# Tuning a minibinder against an SMI1/KNR4 family protein

The target is an SMI1/KNR4 family protein from Stutzerimonas nitrititolerans.

Target sequence: MNNWKYAKNNVTEVEIKEVESLSGFLLSDELKKVLIELNNGRPKNNLFDTKKAKGRVFEKLLSINKEDSENIFKTNESLSNQLPENMLALAADPFGNYICINKDQQAFLWLHETSELEATGKTMTGLIDSLYS

Starting minibinder sequence: MLTKKEKEFADYILDKVLFLGEEDDDEEIVDSIDEEKLLKDVLKAKSPEEIYDVLKKYFPDLKNKDLFIAMLIEASNYKKFQNFLNN

Computed backbone of the complex, before any changes:
Amino acid sequence: MNNWKYAKNNVTEVEIKEVESLSGFLLSDELKKVLIELNNGRPKNNLFDTKKAKGRVFEKLLSINKEDSENIFKTNESLSNQLPENMLALAADPFGNYICINKDQQAFLWLHETSELEATGKTMTGLIDSLYS
Amino acid sequence: MLTKKEKEFADYILDKVLFLGEEDDDEEIVDSIDEEKLLKDVLKAKSPEEIYDVLKKYFPDLKNKDLFIAMLIEASNYKKFQNFLNN
Repeated sequence: MNNWKYAKNNVTEVEIKEVESLSGFLLSDELKKVLIELNNGRPKNNLFDTKKAKGRVFEKLLSINKEDSENIFKTNESLSNQLPENMLALAADPFGNYICINKDQQAFLWLHETSELEATGKTMTGLIDSLYS
Repeated sequence: MLTKKEKEFADYILDKVLFLGEEDDDEEIVDSIDEEKLLKDVLKAKSPEEIYDVLKKYFPDLKNKDLFIAMLIEASNYKKFQNFLNN
């Protein structure tokens, strides 16, 4: 099974409700559990594919605790004029791109230089479960 | 005292140290760092390579210099910070 480093035990369902308010859509129970258990975490097996490219990097989950310096709220605020509506950035790669979800929990890689979205064809939890090395 | 932009850049830099780290206790080492002192040293650097050299002093076990430089160059955070410094 995958190992996650640096996960913080500093969030509960309270922070999840704030994330749902930010995104404007509900998160699945499966995703909520991942976000609480692995908040701010960095997976050791960290590669994933999109429909356009193999070997993309999943660096870390963004913190859903607003008191953390690099948190999902600040990140999505900074992206608000760049992401399509009803997209929520949940994770980052090391190159300034973000892994985002839509209302159906489907995961996309958003590329900061071009504003393109690369579909993964998976839900966020499916993407996380399929991370490889 | 760090400005908001300086804090954001320092956090970005330390996040890349964590990404390159191989040990589970690297977060404790990073959390112990004086960010103001680190950033003052980083601001004297004139290239991504010089930034890495500063970081190597704080984190002697830091590796993957070429990857660090590539990540820094490609990241929007560094480009935004450079624009801030040049204004």

All structures and binding effects here are computed rather than measured, and would need experiments to confirm them.

## 1. A75->F and K79->R

Predicted binding after A75->F and K79->R is worse than that of the starting design. In binder helix 5, A75 grazes target F95, G96 and H112, while K79 has no lasting contact. Phenylalanine may be too bulky there, but the variant has no reliable modelled placement, and the mutations cannot be judged separately.

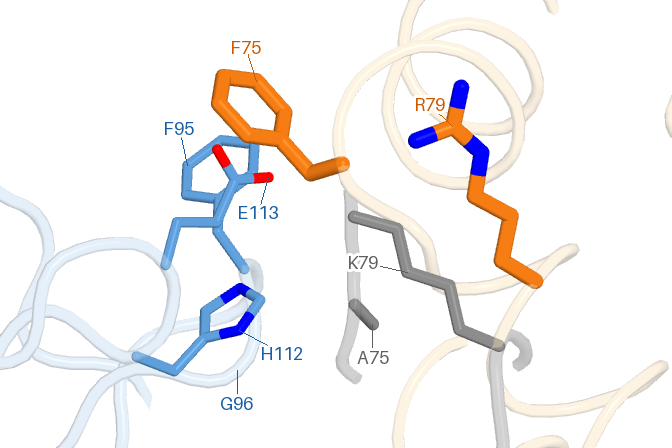
A75->F and K79->R overlaid on the earlier pose near target F95, G96 and H112, with old side chains gray, new ones orange and target residues blue. The close-ups each come from a single predicted structure, whose polar contacts are dashed; the text counts only contacts that most of the models share.

## 2. D26->A and S76->F

With D26->A and S76->F, predicted binding deteriorates relative to the start. Binder D26 only brushes target Y6, and binder S76 is similarly marginal against target H112. The new complex is uncertain, and such faint contacts do not explain the loss.

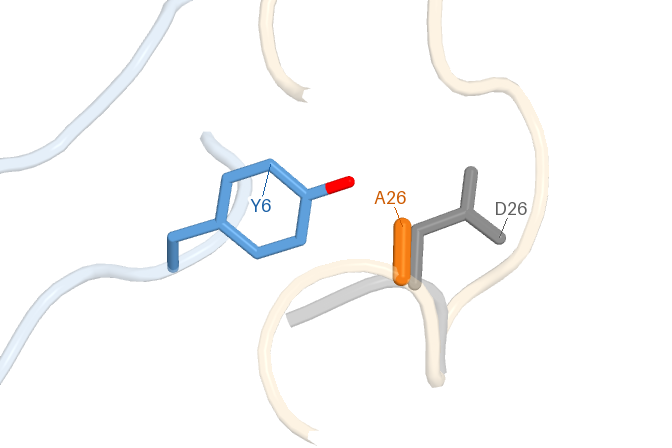
D26->A beside target Y6.

## 3. D11->N and G21->P

The predicted affinity of the D11->N and G21->P variant decreases. Binder D11, in helix 1, hydrogen bonds to target S69, and loop residue G21 lightly touches target K5. Asparagine removes a charge and proline restricts a flexible backbone. Either could matter, but the new contacts are unresolved.

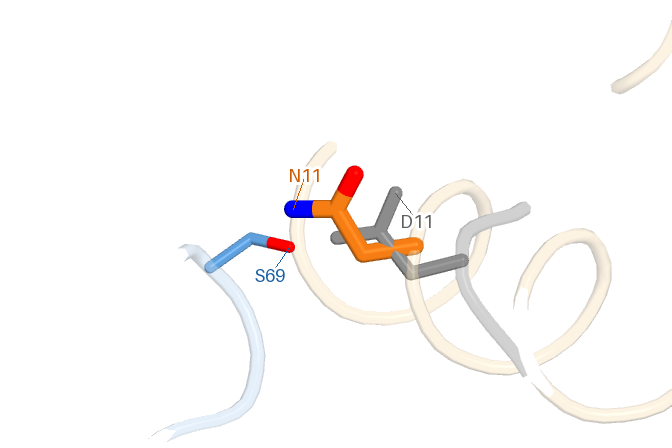
D11->N overlaid on the earlier pose beside target S69.

## 4. Y12->E and E74->W

The modelled interaction suffers with Y12->E and E74->W. Binder Y12 skims target P94, while binder E74 rests on target F95 and makes a backbone hydrogen bond to H112. A charge near the proline or a large ring against F95 might fit poorly, though there is no dependable pose to check.

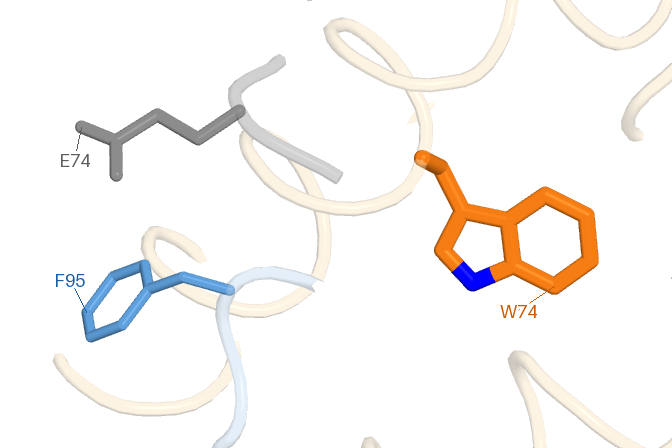
E74->W overlaid on the earlier pose beside target F95.

## 5. L18->D and G21->N

Relative to the start, L18->D and G21->N weaken the predicted association. Binder L18, in helix 1, lies against target Y6 and R42, whereas G21 hardly reaches target K5. The variant cannot be placed with confidence, but losing leucine's nonpolar packing is a plausible cost.

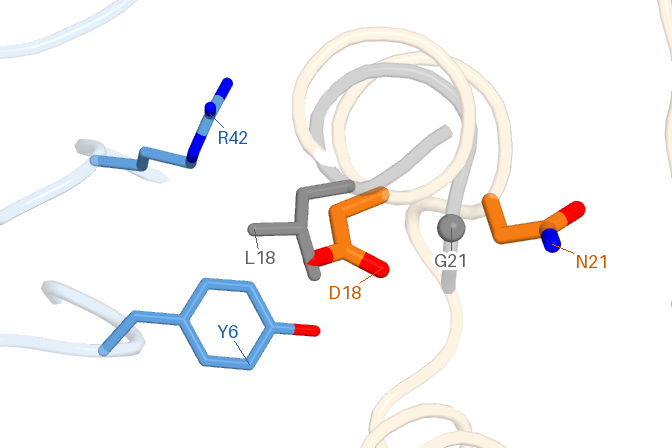
L18->D and G21->N with target Y6 and R42.

## 6. D15->E and E22->P

In the presence of D15->E and E22->P, computed binding appears diminished. Binder D15, in helix 1, forms salt bridges with target R42 and K60 and a backbone hydrogen bond to R42, but it also sits near the negative target E70. Binder E22 just grazes target K5.

Glutamate keeps the charge and adds length, while proline stiffens the loop. Either might hurt, and the resulting geometry is uncertain.

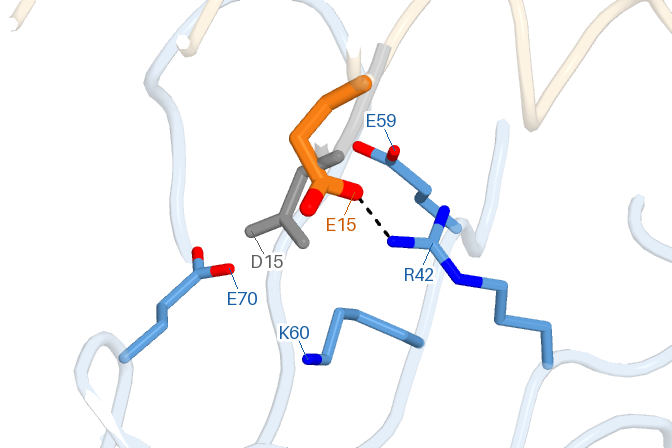
D15->E among target R42, E59, K60 and E70.

## 7. D15->S and E27->L

Predicted binding after D15->S and E27->L is better than that of the starting design. Binder S15 gives up the salt bridges, but keeps the backbone hydrogen bond to target R42 and also bonds to it through its hydroxyl. In helix 2, L27 packs against target Y6 as E27 did, and elsewhere binder A75 settles onto target F95.

Serine may relieve repulsion from target E70, and leucine may suit the aromatic ring better. Neither is tested alone, and both carry forward.

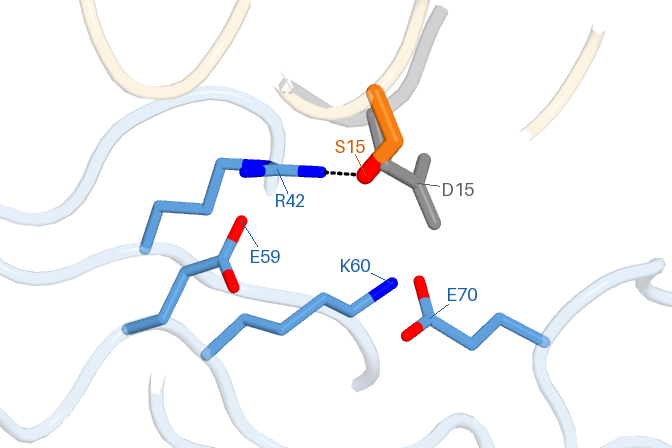
D15->S among target R42, E59, K60 and E70.

## 8. L67->R and A75->L

With L67->R and A75->L, predicted binding deteriorates sharply relative to the best design so far. Both original helix 5 residues lean on target F95, and the variant has no convincing pose. Arginine brings charge to a nonpolar contact, while leucine, like phenylalanine earlier, may overfill the space at binder position 75.

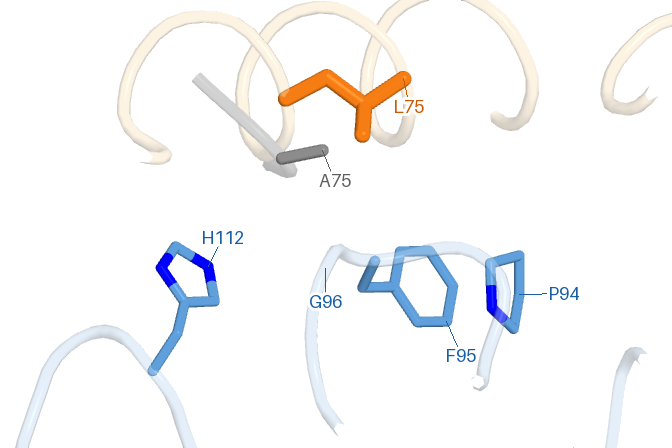
A75->L near target P94, F95, G96 and H112.

## 9. F19->L and M71->Q

The F19->L and M71->Q variant's computed affinity falls steeply. Binder F19, in helix 1, covers target V57, E59 and P94, and M71, in helix 5, meets target P94 and F95. The new contacts are unclear, but reshaping the first side chain and making the second polar probably erodes the packing around P94.

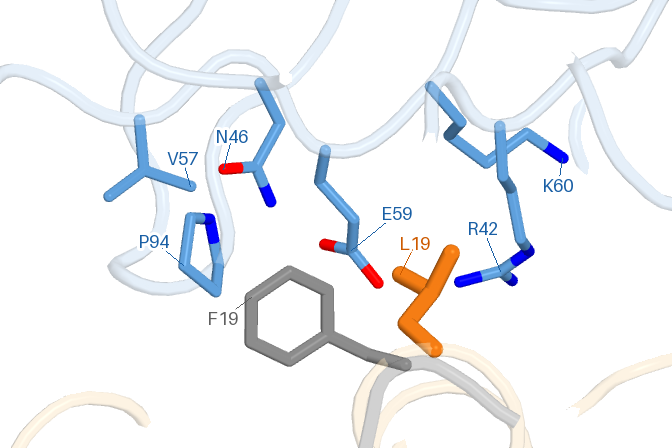
F19->L overlaid on the earlier pose near target V57, E59 and P94.

## 10. Y78->R and L85->F

The predicted interaction benefits greatly from Y78->R and L85->F. Binder Y78 has no consistent target partner, whereas R78 reaches from helix 5 to pack against target H112. Binder E74 trades its backbone hydrogen bond to H112 for a side-chain one, and A75 loses its packing against target F95.

Binder position 85, in a loop, makes no stable contact before or after. Arginine therefore seems the likelier contributor, although this design does not isolate it. Both mutations are kept.

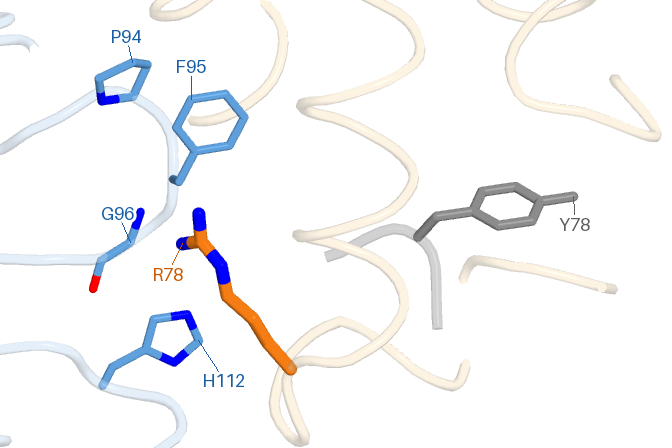
Y78->R near target F95, G96 and H112, with the old binder overlaid on the new pose.

## 11. F19->M and E22->Q

Relative to the best design so far, F19->M and E22->Q greatly weaken the modelled association. Binder M19 still meets target E59 and P94 but loses V57, while Q22 only brushes target K5 and K44. Binder K16 gains packing against P94, but D11 loses its packing against target S69, and S15 its side-chain hydrogen bond to target R42. The phenylalanine ring may help seat helix 1 as a whole.

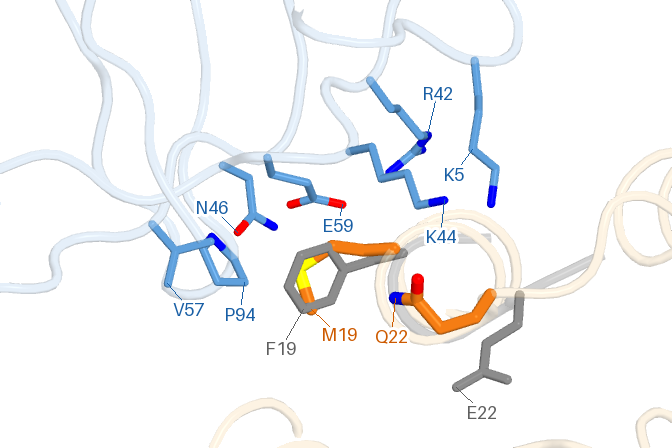
F19->M and E22->Q near target K5, K44, V57, E59 and P94.

## 12. E74->K and R78->F

With E74->K and R78->F present, predicted binding appears much diminished. Binder K74 keeps the packing against target F95 and replaces a like-charge approach to target E113 with a salt bridge. Binder F78 still lies against target H112, and L67 gains contact with F95.

These contacts look favorable and do not explain the result. Arginine may supply reach or polarity that a ring lacks, but either mutation could be responsible.

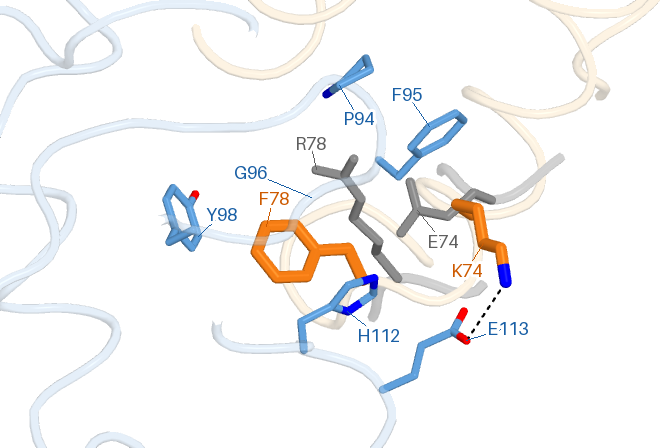
E74->K and R78->F near target F95, H112 and E113.

## 13. S15->T

Predicted binding after S15->T is far worse than that of the best design so far. Binder S15 hydrogen bonds to target R42 through both backbone and side chain, while the threonine variant has no trustworthy placement. Threonine keeps a hydroxyl but adds a methyl branch, so this lone mutation suggests that the site has little room to spare.

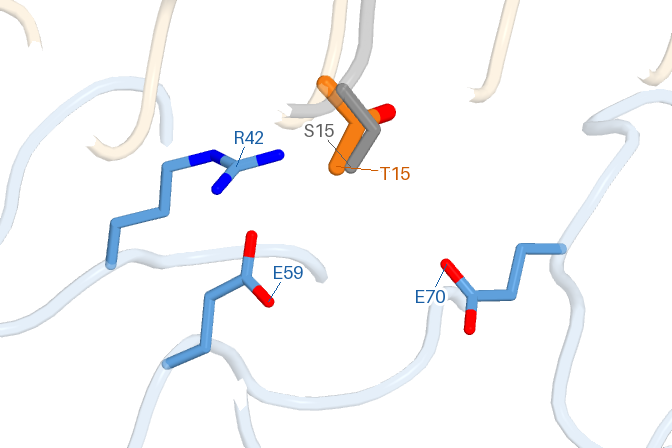
S15->T among target R42, E59 and E70.

## 14. F19->W and R78->L

For F19->W with R78->L, computed binding deteriorates severely. Beforehand, binder F19 fits against target V57, E59 and P94, and binder R78 against target H112. Afterward the arrangement is uncertain. Tryptophan may be too large for the first site, and leucine too short or nonpolar for the second.

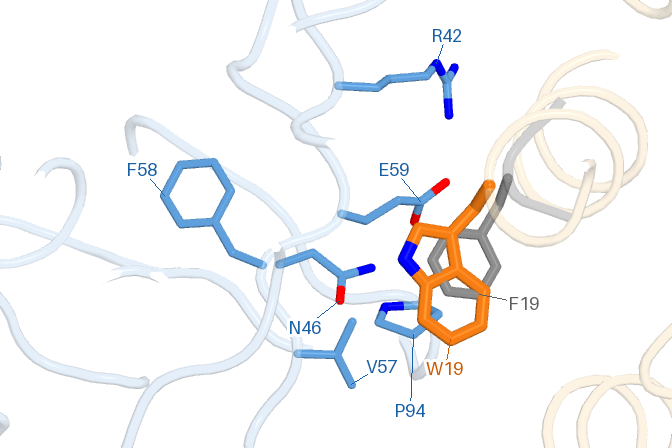
F19->W near target V57, F58, E59 and P94.

## 15. A70->V and R78->K

The expected affinity of the A70->V and R78->K variant drops sharply. In helix 5, V70 turns a glancing contact with target F95 into packing, and binder L67 joins it. Binder K78, however, loses the packing against target H112 and merely skims G96. Positive charge alone seems insufficient here, and arginine's flat guanidinium group may be what suits the histidine.

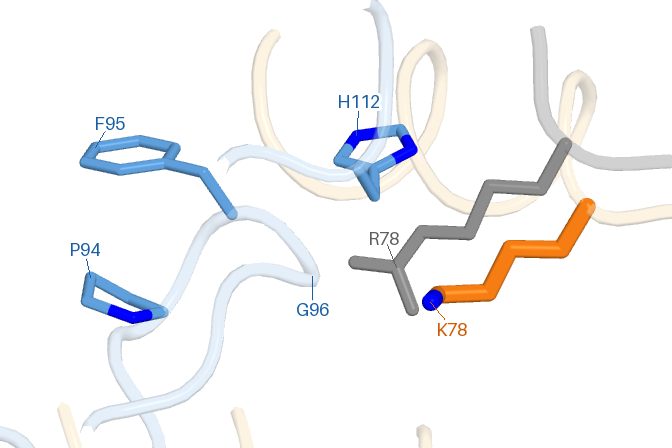
R78->K near target P94, F95, G96 and H112.

## 16. K79->Y

The modelled interaction benefits greatly from K79->Y. Binder K79 has no persistent contact, but Y79 extends from helix 5 to lie on target G96 and hydrogen bond to target Y98. Glycine leaves its backbone exposed, which probably suits a flat ring with a hydroxyl at its tip.

Elsewhere, binder Y12 gains a hydrogen bond to the backbone of target P94, K16 packs against that proline, and E74 regains its backbone hydrogen bond to target H112. As the only mutation, K79->Y earns the credit, and it carries forward.

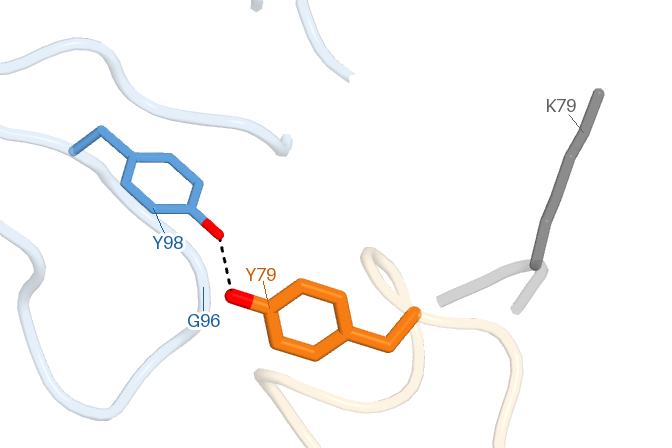
K79->Y beside target G96 and Y98, with the old binder overlaid on the new pose.

## 17. E22->S

Relative to the best design so far, E22->S weakens the predicted association. Either residue at this binder loop position only grazes target K5, but neighboring binder E23 loses its backbone hydrogen bond to target Y6. The cost may come from a shifted loop or from weaker attraction to the lysine.

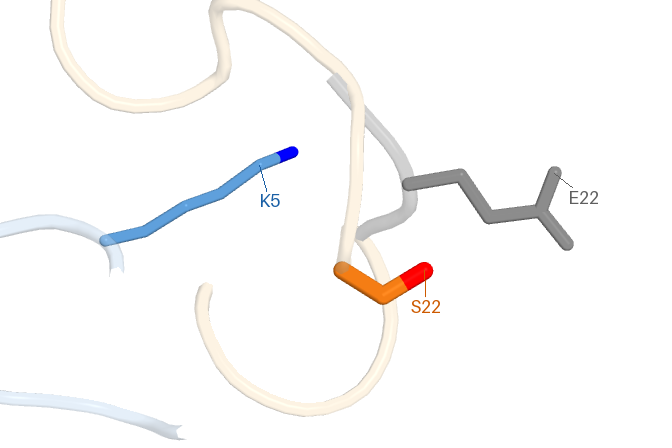
E22->S beside target K5.

## The final design

The best design overall is design 16, which carries D15->S, E27->L, Y78->R, K79->Y and L85->F. It is predicted to bind far better than the start, with a confidently modelled interface.

Final sequence: MLTKKEKEFADYILSKVLFLGEEDDDLEIVDSIDEEKLLKDVLKAKSPEEIYDVLKKYFPDLKNKDLFIAMLIEASNRYKFQNFFNN

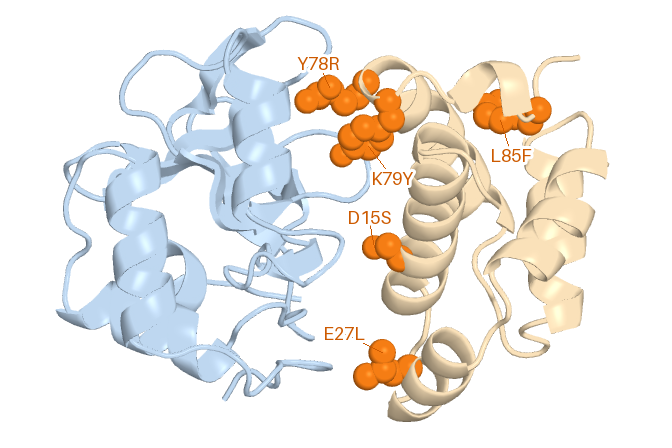
The whole final complex, with the target pale blue, the binder pale orange and side chains that differ from the start as orange spheres.

## What this target wants from a binder

On binder helix 1, the predictions favor a small, neutral, unbranched serine at 15 to hydrogen bond with target R42, leucine at 18 against target Y6 and R42, and phenylalanine at 19 across target V57, E59 and P94. Binder Y12 and K16 also engage P94, and K16 forms a salt bridge with E59. The following loop holds target K5 and Y6 through backbone hydrogen bonds from G21 and E23, with binder L27 resting on Y6.

On helix 5, they favor M71, E74 and a small A75 around target F95, with binder N77 hydrogen bonding to target E113. Arginine is preferred at binder position 78, where it finally packs against target G96, W110 and H112 and hydrogen bonds to the target's own S78. Tyrosine at binder position 79, facing target G96 and Y98, is the clearest individual gain.

The predictions argue against threonine at binder position 15 and serine at 22. They also disfavor bulk at 75, replacing F19 or R78, polar or charged residues at 18, 67 and 71, and proline at 21 or 22, though these warnings come from paired mutations and are less certain.